# Mutations in a nanobody modelled against excinuclease ABC subunit C

The target is bacterial excinuclease ABC subunit C, possibly a single domain of it: MFYVYILQSQKDKGLYIGYTNNLKKRIKEHQSGQVFATKGRSPMKLIHYQGFLSQKDALETEKYLKTTRGWERIHRMLNNTLK

The starting nanobody, numbered sequentially along the chain, is: QVQLVESGGGLVQAGGSLRLSCAASGRTSSLQLMGWFRQAQGKEREFVATIERSGGNTYYTNSVKGRFTISRDDATNTVYLQMNSLKPEDTAIYYCAAGHFLSDNGGSDESDYAYWGQGTQVTVSS

Folding the sequences together gives this model.
Amino acid sequence: MFYVYILQSQKDKGLYIGYTNNLKKRIKEHQSGQVFATKGRSPMKLIHYQGFLSQKDALETEKYLKTTRGWERIHRMLNNTLK
Amino acid sequence: QVQLVESGGGLVQAGGSLRLSCAASGRTSSLQLMGWFRQAQGKEREFVATIERSGGNTYYTNSVKGRFTISRDDATNTVYLQMNSLKPEDTAIYYCAAGHFLSDNGGSDESDYAYWGQGTQVTVSS
């Protein structure tokens, strides 16, 4: 199973999108300050994830979510979380 | 929803300096990355530099480290690229880019950016 996930910084409210085949381990790495891109923005909250059988589908979804249309979908889908 | 406008390009002699500006307008509060890419004639577009919104972290491609400095003015939503010690190899069209998210790529991949400017020409004569 391959995962695309979204974290929100509780410090600055900014969003991070990541990809992993081990979601629990990757989230622990973010929360323990082991990920350079997010260590200065802690604490990071997991707000969404999607699971895929295909690695290619997961990677294409991560790329899509970083587009303008993907950003709009995230805000619509997570409207209550991102209020 | 975000528009990017570059300025500051031109012709300069080798060893000289230029400062590029990129003004962002529209829904800019959601942007997490702004950066610069460049494309020389006959080559693929390549990463130059990026700056994160929070924390001010900056990243540079190796060939420009020590010569180029990226900076940001939050009040005007403008990103600058100060280019010093310019070489003929720096000749390219320079594109401003902006993205909504941080990711594992750290801003060095075009896929991190949702919005692109039209580009500004920088020509460095020998």

All structures and binding outcomes here are computed rather than measured.

Round 1. Predicted affinity for the target after H100→R/G106→L is about unchanged. In the binder's CDR3, H100 packs against target W71 and hydrogen-bonds to it, whereas arginine keeps only the packing. Leucine at 106 reaches target F36 and A37, where glycine has no steady contact, and binder Y115 stops packing against target T68. Gains and losses may cancel. The starting sequence remains the working design.

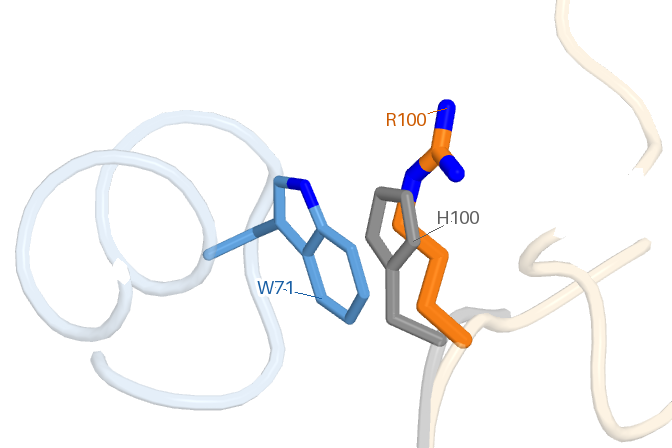
H100→R beside target W71, with the old side chain in gray, the new one in orange and the target in blue. Only one of the repeated predictions is pictured each time, with dashes for its possible hydrogen bonds; the text counts only contacts that most of the models share.

Round 2. The binder receives S30→D/S103→P, and the predicted outcome is a steep decline in binding. Beforehand, S30 in CDR1 rests on target W71, and S103 in CDR3 grazes target Y16, I17, A37 and K66. The mutant cannot be placed reliably on the target. A charge beside tryptophan or a proline constraining the CDR3 backbone could be responsible, and neither mutation is kept.

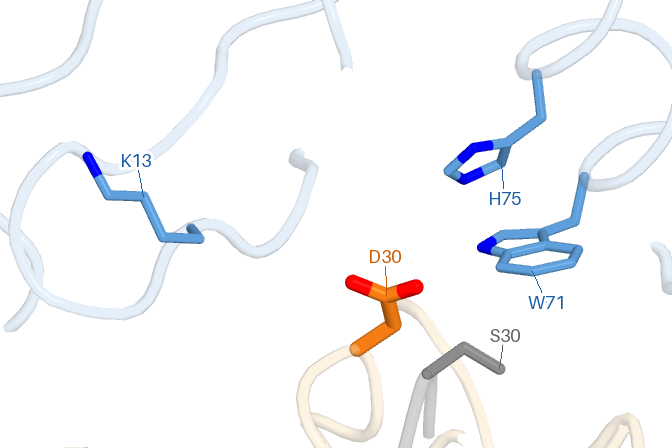
S30→D, shown with target K13, W71 and H75.

Round 3. What H100→R does on its own is reduce predicted binding. Histidine's ring packs and hydrogen-bonds at target W71, while the arginine variant has no dependable binding geometry. The comparison with round 1 suggests that L106 compensates there for an unfavorable arginine. H100 stays.

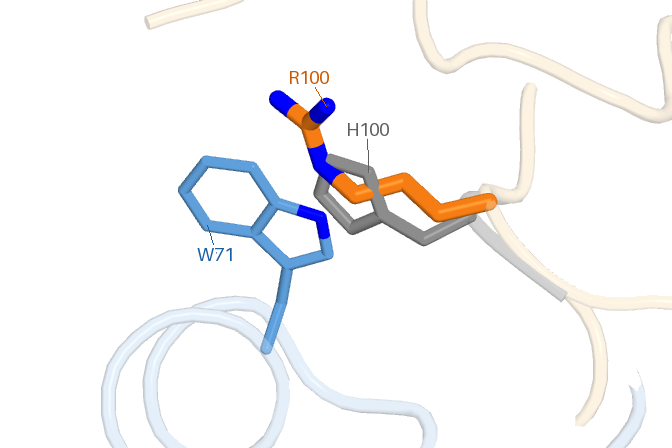
H100→R next to target W71.

Round 4. Modelling places F101→N far below the working design. Binder F101, in CDR3, lies among target L15, I17, K66, W71 and I74, a largely hydrophobic pocket between strand and helices. With asparagine, no convincing complex emerges. A small polar amide probably cannot replace the aromatic ring's nonpolar surface, and the mutation is dropped.

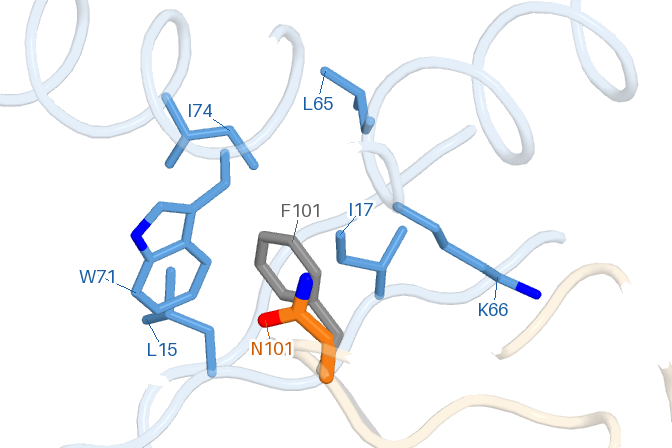
F101→N among target L15, I17, L65, K66, W71 and I74.

Round 5. L102→F is expected to leave binding about unchanged. In CDR3, L102 pairs its backbone with those of target strand residues L15 and I17, and its side chain lies against target Y16 and R41. Phenylalanine adds packing with G14 and L15 but loses the bond to I17. In CDR2, R53 and N57 gain contacts with target R41 and F36 respectively, while S54 leaves target D12. The exchange appears even, and leucine is retained.

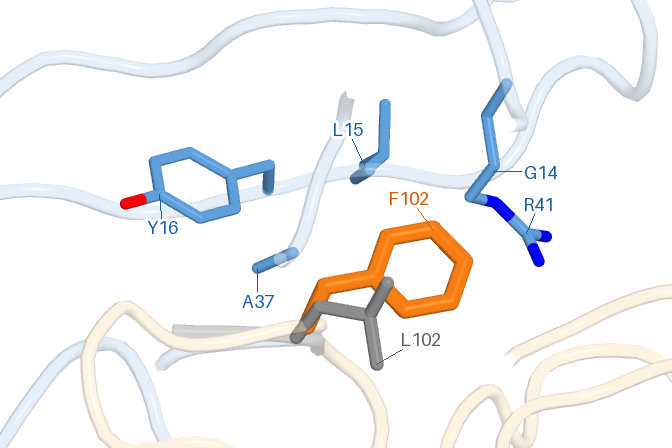
L102→F with target G14, L15, Y16, A37 and R41.

Round 6. In predicted binding, S30→T/S54→G makes the binder superior to the working design. Threonine at 30 rests on target W71 as serine does, and glycine at 54 gives up the hydrogen bond and packing with target D12. The backbone of binder R53 now bonds to target R41, and binder N57 meets target F36. Binder Q32 and Y115 lose their hydrogen bonds to target R41 and T68 respectively. Glycine may let CDR2 settle more favorably, though this round cannot divide the credit. Both mutations are carried forward.

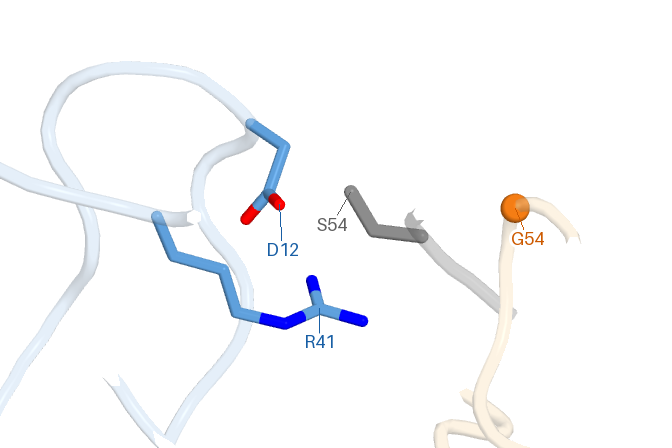
S54→G near target D12 and R41.

Round 7. Predicted affinity after D104→A is sharply reduced. D104, in CDR3, forms a salt bridge with target R26 and a hydrogen bond with target Y16, whereas alanine merely touches Y16. Binder L102 also loses its backbone bond to target I17, although binder Y115 regains its bond to target T68. The carboxylate likely both matches the arginine's charge and steadies the neighboring strand pairing. D104 stays.

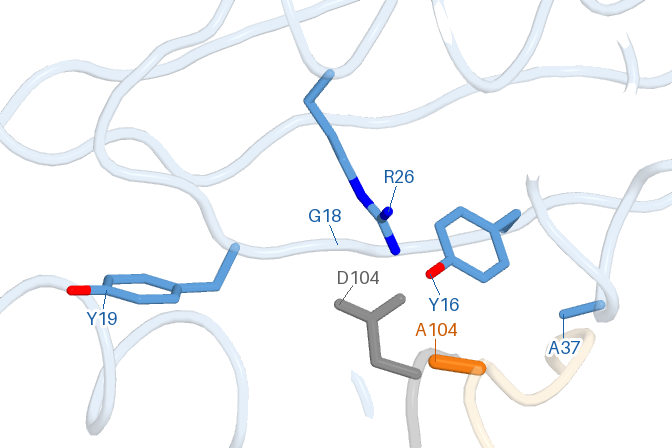
D104→A with target Y16, G18, Y19, R26 and A37.

Round 8. The mutations L102→F/S111→D produce a decline in computed binding. F102 again trades the backbone bond to target I17 for wider packing. In CDR3, aspartate at 111 keeps serine's contact with target K63 and adds a salt bridge to it. Binder D104 gains packing with target Y16 and binder Y115 bonds to target T68, but binder N57 leaves target F36. The added contacts do not explain the decline, and the pair is discarded.

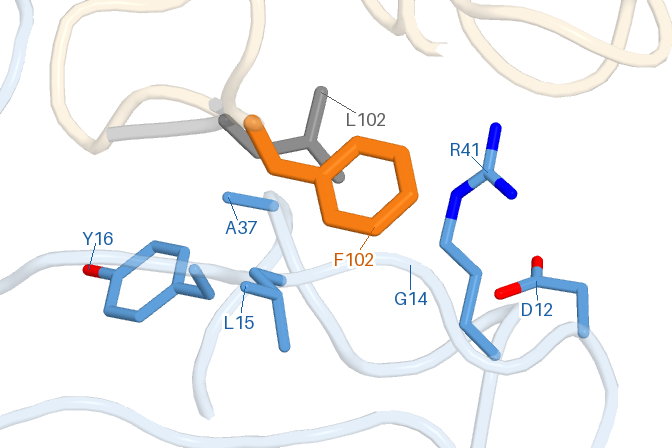
L102→F alongside target D12, G14, L15, Y16, A37 and R41.

Round 9. The effect of F101→Y/D112→Q is to reduce predicted binding greatly. In the working design, F101 fills the hydrophobic pocket and D112, also in CDR3, forms a salt bridge with target K66. The mutant has no trustworthy bound arrangement. Neutral glutamine cannot preserve the charge pair, which is a plausible cause, but this round alone does not clear the tyrosine. Neither is adopted.

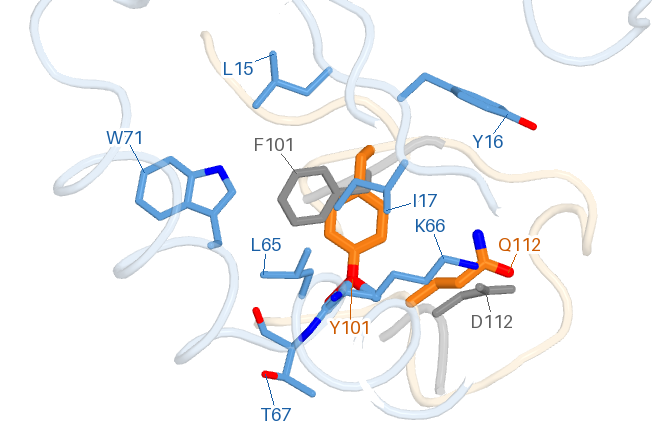
F101→Y/D112→Q with target L15, Y16, I17, L65, K66, T67 and W71.

Round 10. The calculation places E52→D/F101→Y above the working design. Tyrosine keeps the ring's contacts with target L15, I17, K66 and W71, and reaches I6 in place of I74. In CDR2, E52 only brushes target A37 and R41, and aspartate brushes R41 alone. Binder Q32 recovers its hydrogen bond to target R41, while binder R53 gains a salt bridge to target D12 and a bond to its backbone. Tyrosine evidently can fit, which points to D112→Q as the likelier liability in round 9. E52→D and F101→Y join the working design.

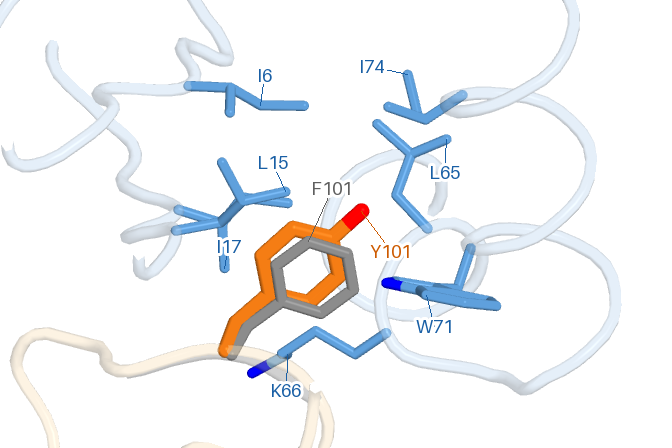
F101→Y among target I6, L15, I17, L65, K66, W71 and I74.

Round 11. The reversion T30→S is expected to leave binding much as it is. Either side chain rests on target W71, although with serine binder R53 loses its salt bridge to target D12. Threonine's methyl group seems to matter little here, suggesting that S54→G contributes more to the gain in round 6. T30 is kept.

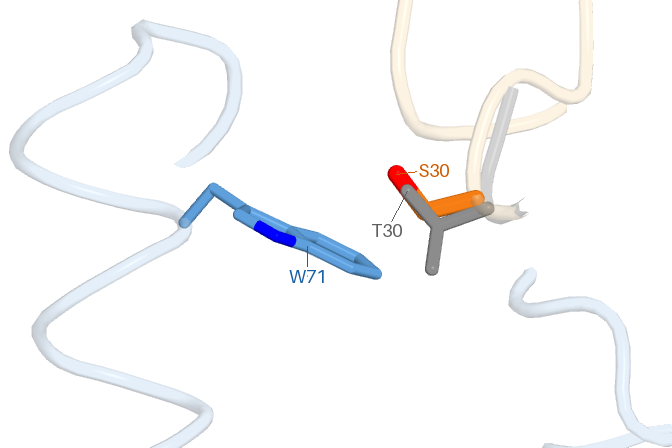
T30→S beside target W71.

Round 12. In modelled binding, R53→A/S103→R makes the binder inferior to the working design. Alanine at 53 removes a positive charge close to target R41, but the bonds to target D12 and R41 go too. Arginine at 103, replacing a serine with only glancing contacts, bonds to the backbone of target I17, packs against I17 and K66, and forms a salt bridge with target E62. It also brings its charge near that of K66. This repulsion or the CDR2 losses may outweigh the gains, and the pair is set aside.

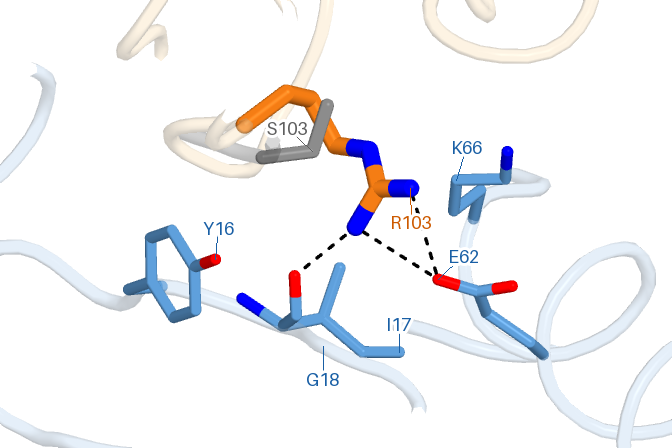
S103→R with target Y16, I17, G18, E62 and K66.

Round 13. Computed affinity after Y101→F is reduced. Without its hydroxyl, the binder's ring again touches target I74 instead of I6, and its other pocket contacts persist. This reversion isolates position 101 and supports a benefit from tyrosine itself, perhaps through a better fit, while the contribution of E52→D remains unknown. Y101 stays.

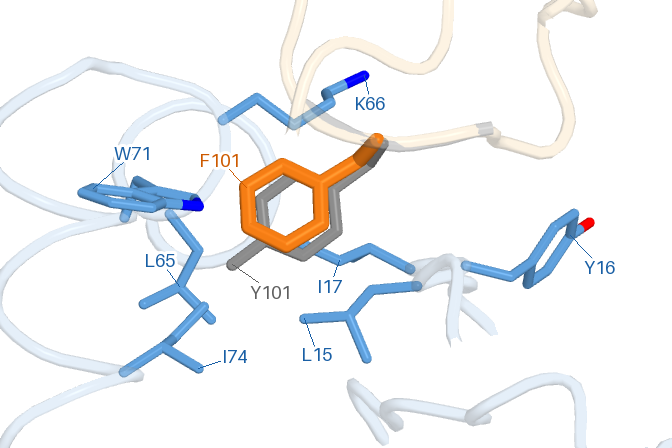
Y101→F among target L15, Y16, I17, L65, K66, W71 and I74.

Round 14. The binder takes L102→F/Y115→F, and predicted binding declines. Here F102 preserves leucine's backbone pairing and its packing with target Y16 and R41. At the end of CDR3, Y115 lies against target T68, which phenylalanine scarcely reaches. Binder R53 also loses its bonds to target D12 and its closeness to the charge of target R41. The looser contact at T68 may contribute, but the mutations are not separated, and neither is kept.

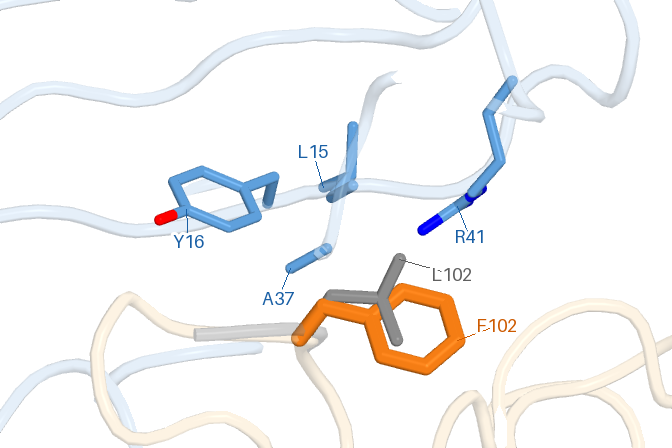
L102→F near target L15, Y16, A37 and R41.

Round 15. What L102→F/S111→P does is cut predicted binding severely. F102 again keeps leucine's contacts. Proline at 111 still touches target K63 but lacks the hydrogen bond that serine now makes to target K66, and binder R53 loses its salt bridge to target D12. Since L102→F alone is neutral in an earlier background, proline's rigidity or missing hydroxyl is the likelier cause. The working design stands.

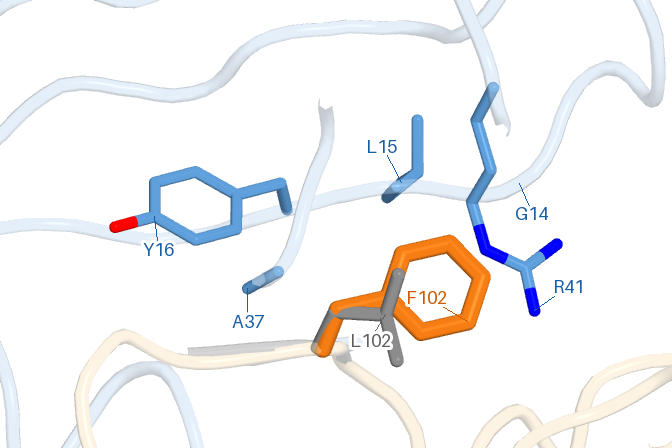
L102→F, shown with target G14, L15, Y16, A37 and R41.

Round 16. Modelling ranks S103→V above the working design. Like serine, valine only skims target Y16, I17 and A37, and it adds a faint contact with K66. Binder R53 loses its bonds to target D12 but also its unfavorable proximity to the charge of target R41. These contacts do not readily explain the gain. One possibility is that β-branched valine favors an extended backbone beside the pairing at binder L102. The mutation is carried forward.

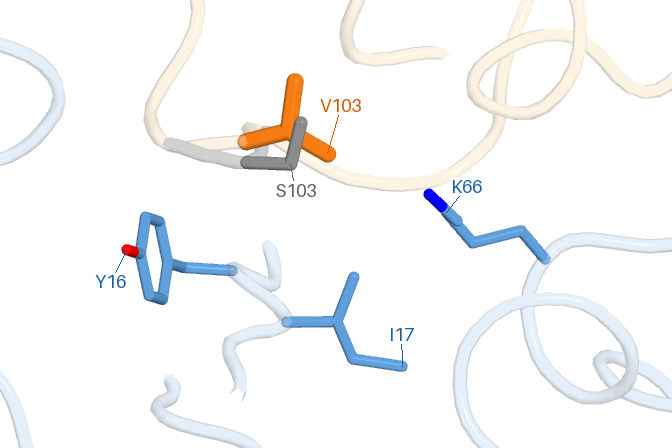
S103→V beside target Y16, I17 and K66.

Round 17. Y101→W/V103→Y is expected to weaken binding substantially. Y101 now hydrogen-bonds to the backbone of target L65. Tryptophan keeps that bond and the pocket contacts, and extends to target Y16 and I74. Tyrosine at 103 presses on target I17 and K66, which valine only skims, and binder D104 gains packing with target Y16. The larger rings may crowd the same surface or strain the loop, although the contacts alone do not show why the result is poorer. Both are rejected.

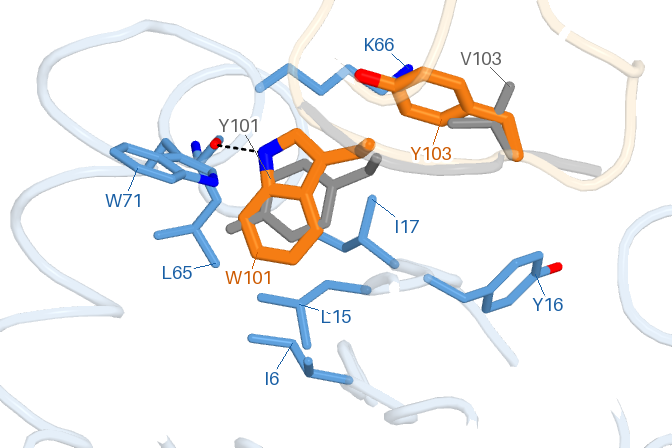
Y101→W/V103→Y with target I6, L15, Y16, I17, L65, K66 and W71.

The best design overall is that of round 16, carrying S30→T/E52→D/S54→G/F101→Y/S103→V. It is predicted to bind far better than the starting nanobody, with a confidently modelled interface. Its sequence is: QVQLVESGGGLVQAGGSLRLSCAASGRTSTLQLMGWFRQAQGKEREFVATIDRGGGNTYYTNSVKGRFTISRDDATNTVYLQMNSLKPEDTAIYYCAAGHYLVDNGGSDESDYAYWGQGTQVTVSS

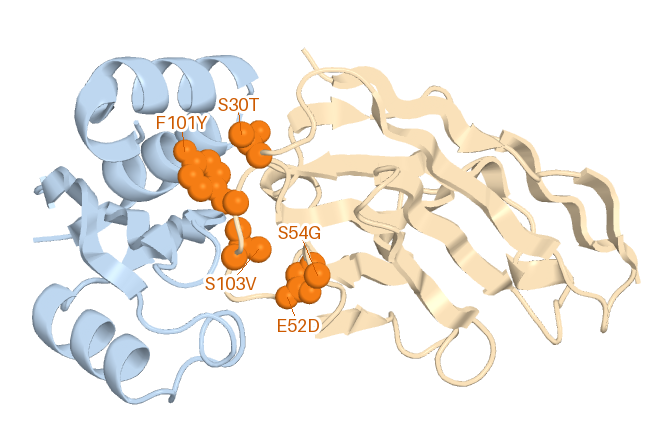
The whole final complex, with the target in pale blue, the binder in pale orange and the side chains that differ from the start as orange spheres.

The predictions favor a binder whose CDR3 carries the interface. Position 101 needs an aromatic ring for the target pocket of I6, L15, I17, K66 and W71, preferably tyrosine, which can also bond to the target L65 backbone. Binder L102 pairs with the target strand at L15 and I17, and phenylalanine offers no advantage there. Compact valine suits position 103, and aspartates at 104 and 112 match target R26 and K66, with the firmer evidence for 104. Around this core, binder H100 and a small residue at 30 meet target W71, binder N57 and Y59 cover target F36, and binder S111, A114 and Y115 contact target K63, T67 and T68 respectively. Glycine appears to suit position 54, and bonds to target D12 seem dispensable.

The predictions disfavor asparagine at binder position 101, alanine at 104 and arginine alone at 100. On the less direct evidence of paired mutations, they also disfavor proline at 103 or 111, loss of the charge at 112, arginine at 103, and enlarging 101 and 103 together. Additional contacts do not by themselves bring better predicted binding.